Mutational analysis of a minibinder against Nannocystis GrpE

The target was the GrpE protein of Nannocystis, possibly a single domain of it: MSQDRQEEKADGAGENGNGAAVEAELVITPEERAELAEAEKAELKDKWLRALAELENYKKRTRREIDDNVFRAQQNLLNAFLPTVDNLGRALELARGNEQLHKGIQMVVNDFMSALGRFGVEPVPSVGHPFDPAIHEALQQIDTPDFPPGVVAREWEKGFRQGDRLLRPARVVIAGPGSTGGKAEGQAS

The starting design was a 63-residue minibinder: SGSEAARRMYEELARLMRRLLRRVRELAEREGSEEATAVYYFLERVFEEFVERYRELEREARR

The two are predicted to dock like this:
Amino acid sequence: MSQDRQEEKADGAGENGNGAAVEAELVITPEERAELAEAEKAELKDKWLRALAELENYKKRTRREIDDNVFRAQQNLLNAFLPTVDNLGRALELARGNEQLHKGIQMVVNDFMSALGRFGVEPVPSVGHPFDPAIHEALQQIDTPDFPPGVVAREWEKGFRQGDRLLRPARVVIAGPGSTGGKAEGQAS
Amino acid sequence: SGSEAARRMYEELARLMRRLLRRVRELAEREGSEEATAVYYFLERVFEEFVERYRELEREARR
Repeated sequence: MSQDRQEEKADGAGENGNGAAVEAELVITPEERAELAEAEKAELKDKWLRALAELENYKKRTRREIDDNVFRAQQNLLNAFLPTVDNLGRALELARGNEQLHKGIQMVVNDFMSALGRFGVEPVPSVGHPFDPAIHEALQQIDTPDFPPGVVAREWEKGFRQGDRLLRPARVVIAGPGSTGGKAEGQAS
Repeated sequence: SGSEAARRMYEELARLMRRLLRRVRELAEREGSEEATAVYYFLERVFEEFVERYRELEREARR
């Protein structure tokens, strides 16, 4: 069970007998030192490469989390502010009979729209544009002489987008199949 | 940060709302108009609701 005679004689340390196997571990040949150093170098390189990969993965994950948090926080605030924008429109209606009041409110509403634009928030195109179910919600259709069929004829509620992301669709009225606008003249094909 | 970006947006929008309220109040006082006074109180409520909504969002972000 405690027989070590075979390994120690094969290690080149066997010239000094059985104690040579223990002594051979204490006295390492130049070739053995080179092999141990090369193995240690490989292990350290592997650890270093794993650490670099872990760092890169951590950086990617952290950047993604930051981007997601910024977007979510801005979207939450914008969704909370969109009813305020709608109510500014009501304030303009309430002020319709007072020109100076209406004009003053309109100027600040324009400033709000500019501020939203600086954050990448823009109203979606509506009246006069083709109906697009990706950005519009149709409430009804009306036949009108003002627009060709399938075009947005009125806007009841503004839609908004932030960059390529839709915050909410515009609520619109579509020119119905009996609409005659531009069709008699603008479509001479 | 997302909290900082949202706070900066809120501060700019809130500043514009306060400017609007001030302008409408000045017009209401100058003219003595019941219409301008009614619009002022409507807008004041709109602003209060927006501020409250922001504070709720801010509290949720701290959880």

The site, a mostly helical surface between target Ala73 and Phe119, mixed hydrophobic residues such as Leu77, Phe81, Leu101 and Phe112 with charged ones such as Asp111 and Arg118. Two binder helices lay against it. All structures and binding effects described here were inferred by computation, not observed in experiments. Each variant was made from, and compared with, the best design up to that point, called the template.

(1) The predicted outcome of A6L, L13M and E35T for target engagement was a loss. Binder Leu6 packed against target Leu77, which alanine had only grazed, and Met13 kept leucine's contacts with target Phe81 and Phe112 while adding Leu116. Position 35 remained peripheral. These contacts did not explain the loss, and no single mutation could be blamed.

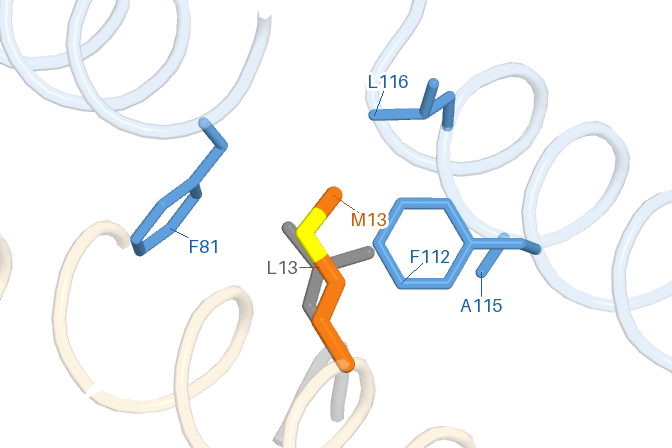
L13M is shown with target Phe81, Phe112, Ala115 and Leu116, the old side chain in gray, the new in orange and target residues in blue. Throughout, dashed lines are the polar contacts of just the one model drawn; the discussion ignores those that don't recur across predictions.

(2) Versus the template, still the starting design, L13Q was predicted to bind worse. In the first helix, binder Leu13 had lain against target Phe81 and Phe112, whereas glutamine retained only Phe112. A polar amide was probably a poor partner for these aromatic rings.

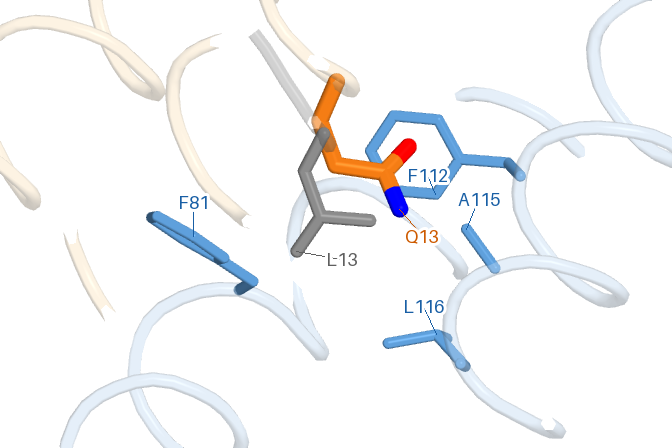
L13Q is shown with target Phe81, Phe112, Ala115 and Leu116.

(3) The net result of L57R was improved predicted binding, and this variant became the template. Late in the second helix, leucine had contacted target Asn76 and Leu77; arginine contacted Leu77 and Ala80. This end of the interface may be partly exposed to water, which would favor a polar side chain.

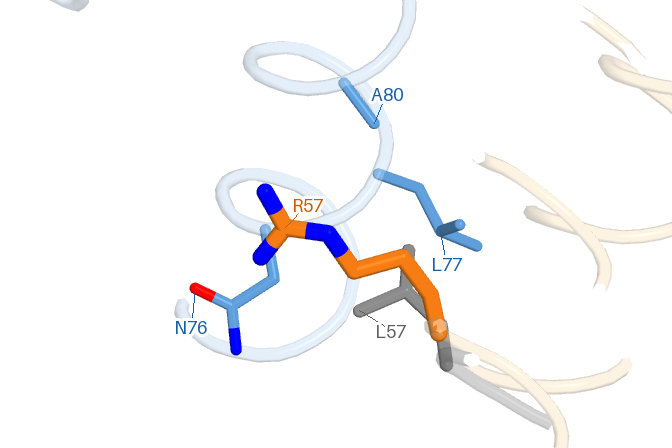
L57R is shown with target Asn76, Leu77 and Ala80.

(4) R57M left the modelled hold on the target looser than the template's. Methionine traded target Ala80 for Asn76, reproducing the earlier leucine's contacts and again suggesting that hydrophobic residues suited this position less well. Elsewhere, binder Met9 gained target Gln74 and Leu77, while binder Tyr10 lost target Phe81.

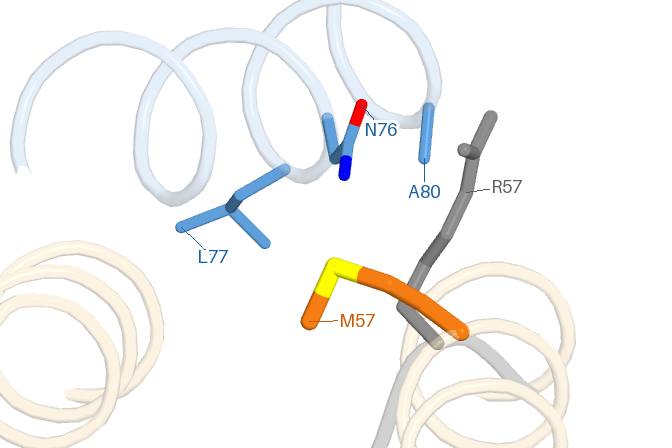
R57M is shown with target Asn76, Leu77 and Ala80.

(5) With R57S, the binder was expected to bind about as before. Serine gave up arginine's packing against target Leu77 and Ala80 and only brushed Asn76 and Leu77. Polarity therefore seemed to matter more here than packing or positive charge. The template kept Arg57.

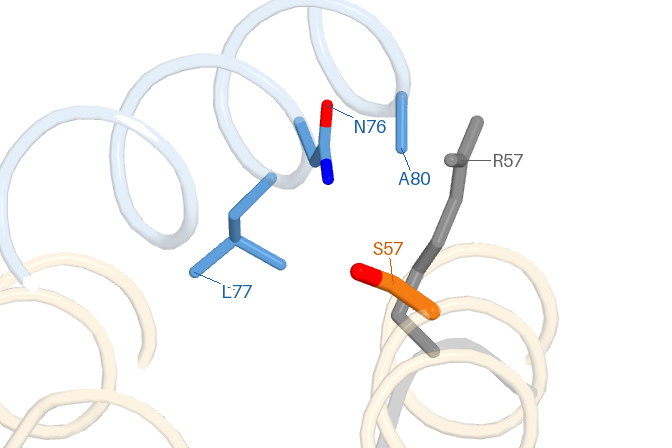
R57S is shown with target Asn76, Leu77 and Ala80.

(6) For predicted binding, the combination of L20I, V24L and R57M was detrimental. Binder position 20 exchanged target Ile105 for Phe112, position 24 lost target Leu101, and Met57 again lost target Ala80. Among other shifts, binder Leu13 parted from target Phe112. Because R57M had been unfavorable alone, the effect of the other two mutations remained unresolved.

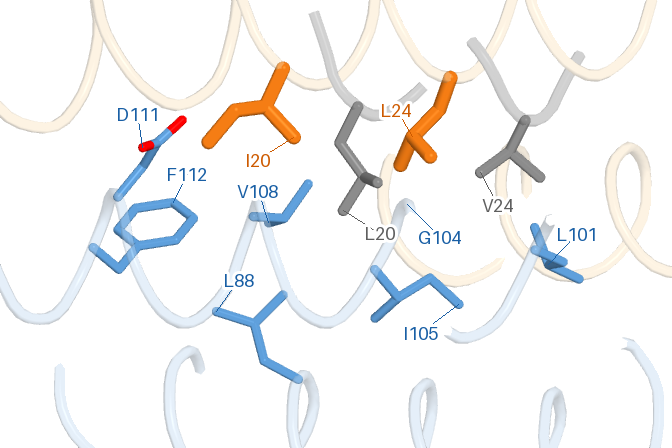
L20I and V24L are shown with target residues including Leu101, Ile105, Val108 and Phe112.

(7) The computed outcome of L16E, E35R and L43K was a large loss of engagement. The variant could not be placed reliably on the target, so its contacts were unknown. Binder Leu16 had packed against target Asp111, Glu35 against Gly97, and Leu43 against Ala91. Repulsion from Asp111 and burial of the lysine charge were plausible causes, though neither was isolated.

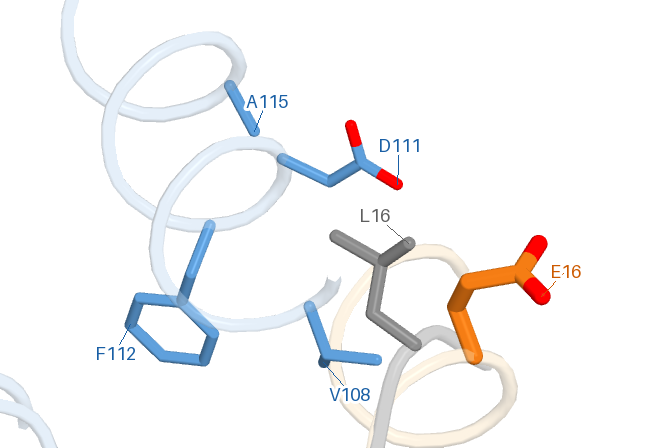
L16E, laid onto the earlier design's pose, is shown with target Val108, Asp111, Phe112 and Ala115.

(8) Compared with the template, Y54D was predicted to bind far worse. The tyrosine ring on the binder's second helix had covered target Leu77 and Phe81, whereas aspartate scarcely reached Leu77. A short, charged side chain probably left this hydrophobic patch poorly covered, and new contacts from binder Ala6 and Met9 did not compensate.

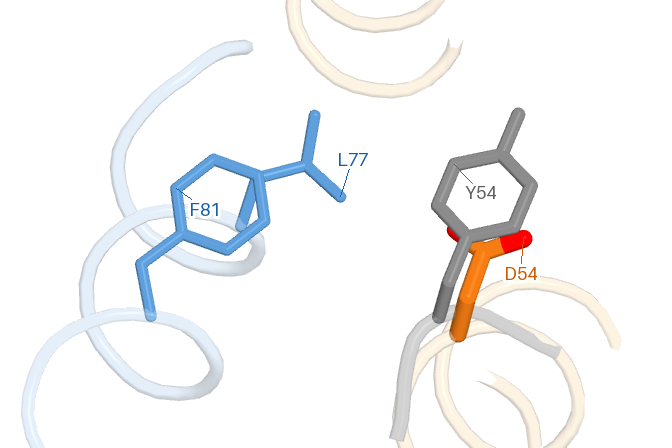
Y54D is shown with target Leu77 and Phe81.

(9) On balance, L27E left predicted binding essentially unaffected, and it was not retained. Like leucine, glutamate rested against target Leu101, perhaps through its methylene groups while its charge faced water.

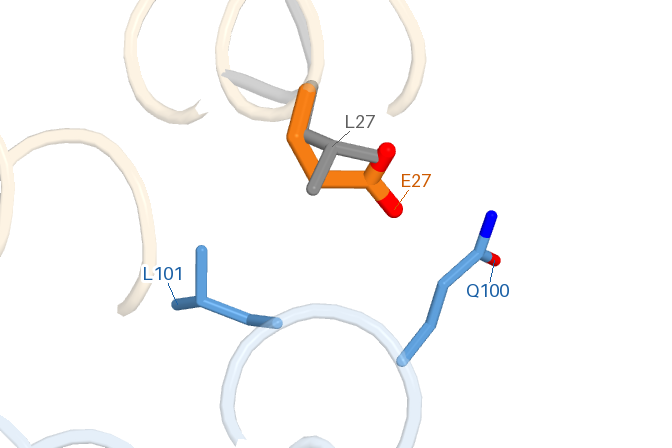
L27E is shown with target Gln100 and Leu101.

(10) M9L made the modelled hold on the target tighter and was carried forward. Binder Met9 had contacted target Leu78, Phe81 and Phe119; leucine gave up Leu78 and added Ala115 and Leu116. Its branched, less flexible side chain may have fitted this hydrophobic cluster better. Elsewhere, binder Arg57 gained a hydrogen bond to the backbone of target Asn76, and binder Arg19 lost its salt bridge to target Asp111.

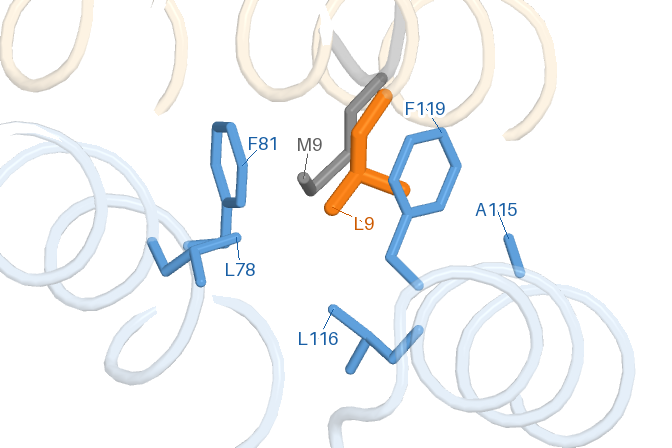
M9L is shown with target Leu78, Phe81, Ala115, Leu116 and Phe119.

(11) Carrying Y10F, the binder was predicted to bind about as readily as before. Either ring packed against target Phe81, suggesting that the hydroxyl contributed little. The template kept Tyr10.

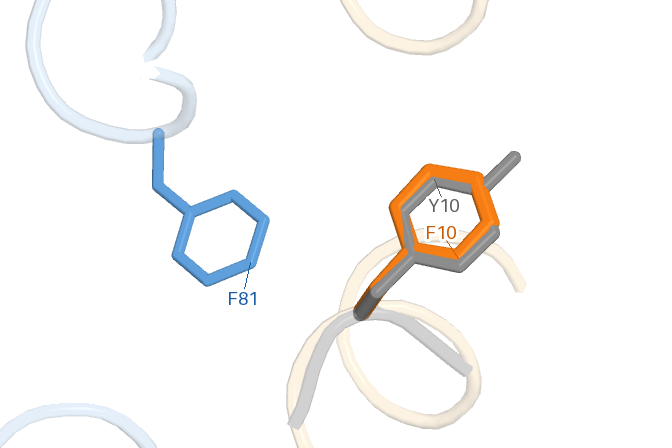
Y10F is shown with target Phe81.

(12) For computed binding, L16I, R23F and E48L were jointly beneficial, and all three entered the template. Binder Ile16 kept leucine's contact with target Asp111 and added Phe112. Where binder Arg23 had only skimmed target Met107, phenylalanine lay against target Leu101 and Gly104. Position 48 made no consistent target contact before or after, and binder Arg19 regained its salt bridge. Broader hydrophobic packing along the first helix was a likely explanation, but no mutation could be credited individually.

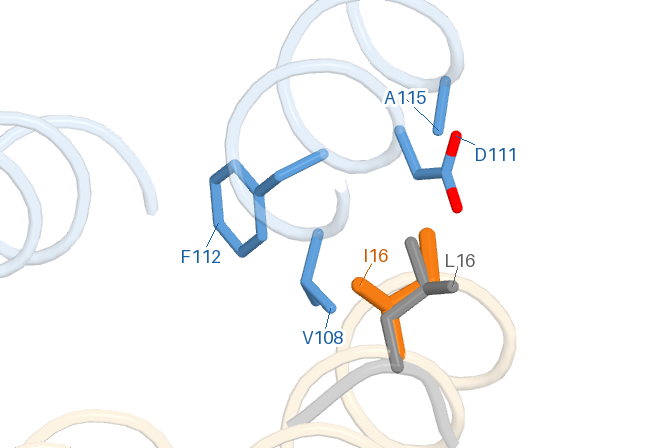
L16I is shown with target Val108, Asp111, Phe112 and Ala115.

(13) The predicted outcome of L20H, E35D and F50P was a severe loss of engagement, and no dependable bound arrangement emerged. In the template, Leu20 had contacted target Ile105 and Val108, Glu35 had hydrogen-bonded to the backbone of target Gly97, and Phe50 had covered target Phe81 and Thr84. Proline may have disrupted the second helix, and histidine may have been too polar for its surroundings, but the effects could not be separated.

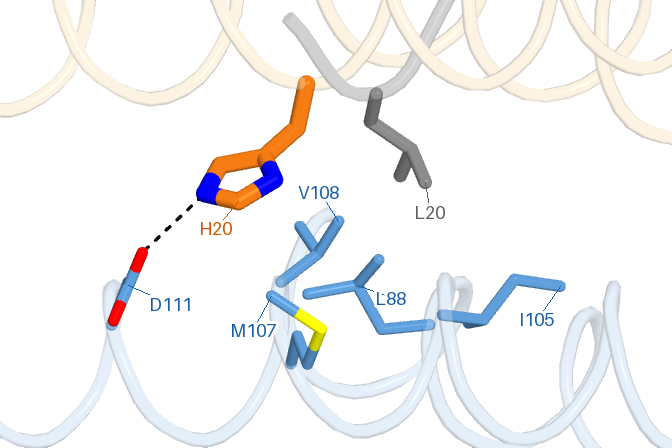
L20H is shown with target residues including Leu88, Ile105 and Val108.

(14) Versus the template, A36V was predicted to bind about equally well and was not adopted. Valine preserved alanine's contact with target Leu101. Binder Glu35 lost its contacts with target Gly97, and binder Val39 lost target Leu94, at no evident net cost.

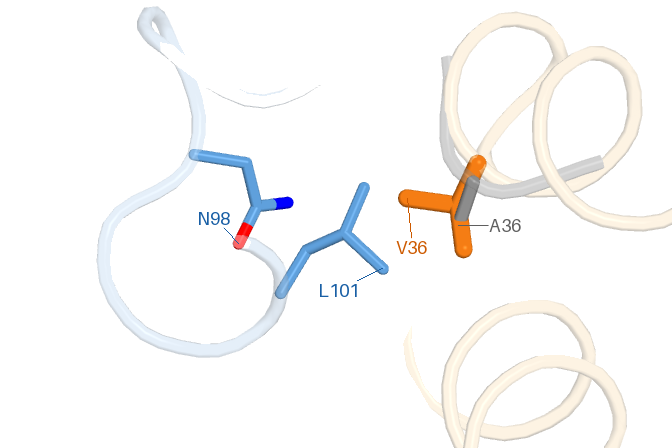
A36V is shown with target Asn98 and Leu101.

(15) The net result of Y54W was little change in predicted binding, so Tyr54 stayed. Tryptophan covered target Leu77 and Phe81 as tyrosine had. Taken with the aspartate variant, this suggested a need for a broad nonpolar surface, which either aromatic residue could supply.

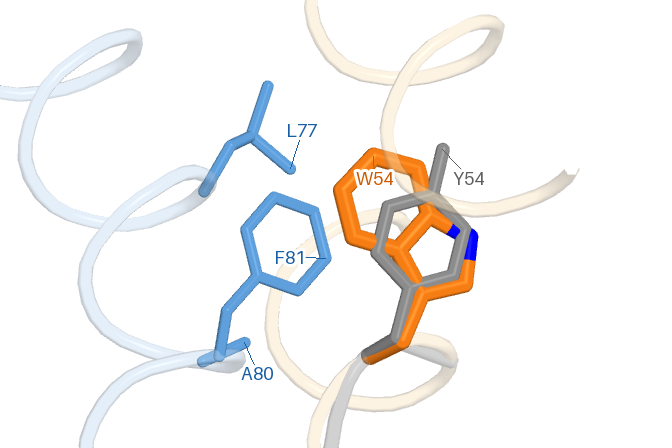
Y54W is shown with target Leu77, Ala80 and Phe81.

(16) V39L left the modelled hold much as it was, and the template was unchanged. Leucine kept valine's contacts with target Leu94 and Leu101 and also reached Ala91 and Ile105. However, binder Glu35 lost target Gly97 and binder Phe42 lost target Leu94, so gains and losses may have cancelled.

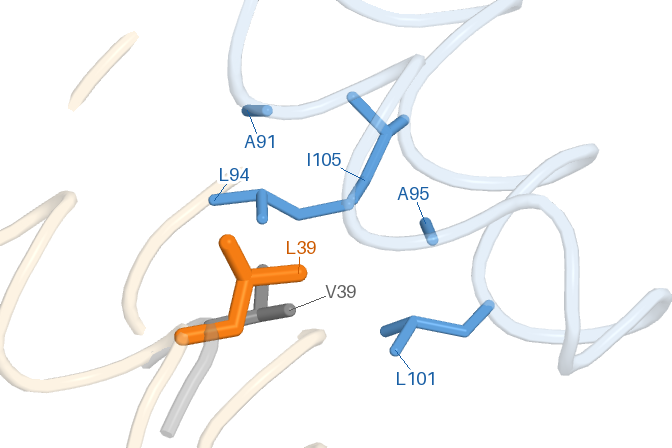
V39L is shown with target Ala91, Leu94, Ala95, Leu101 and Ile105.

(17) With E35R, A36V and R57K, the binder was expected to bind much as before, and none was retained. Binder Arg35 hydrogen-bonded to the target backbone at Leu94 and Arg96 instead of Gly97, and Val36 still met target Leu101. Binder Lys57 kept arginine's packing but not its hydrogen bonds to target Asn76. This was consistent with a general preference for polarity at position 57, although compensation among the mutations remained possible.

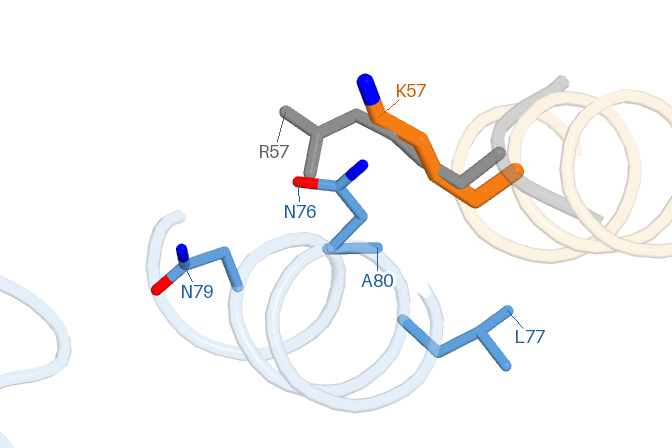
R57K is shown with target Asn76, Leu77, Asn79 and Ala80.

The best design overall was variant 12, carrying M9L, L16I, R23F, E48L and L57R: SGSEAARRLYEELARIMRRLLRFVRELAEREGSEEATAVYYFLERVFLEFVERYREREREARR

It was predicted to bind far better than the starting design, and its interface was modelled with confidence.

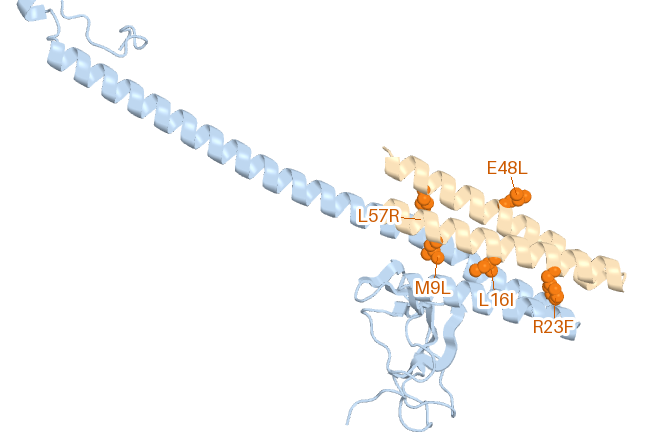
The final complex is shown with the target in pale blue, the binder in pale orange and side chains that differ from the start as orange spheres.

Overall, the predictions favored a hydrophobic binder face over target Leu77, Phe81 and Phe112. On the binder, they preferred leucine to methionine at position 9 and to glutamine at 13, and they favored a large aromatic residue at 54. Tyrosine or phenylalanine served at 10, while Ile16, Phe23 and Leu48 were supported only as a set. Binder Met17, Leu20, Phe42, Leu43 and Phe50 extended the packing, and Glu12 and Arg19 paired with target Arg118 and Asp111, although none of these was tested alone.

At binder position 57, the predictions favored a polar residue, such as arginine or serine, over leucine or methionine. Positions 27, 36 and 39 tolerated the substitutions tried without benefit, even where contacts were added. The clearest changes to avoid were polar or charged replacements facing target Phe81, above all aspartate at 54. Combinations that put charges at 16 and 43, or histidine at 20 with proline at 50, were also strongly disfavored.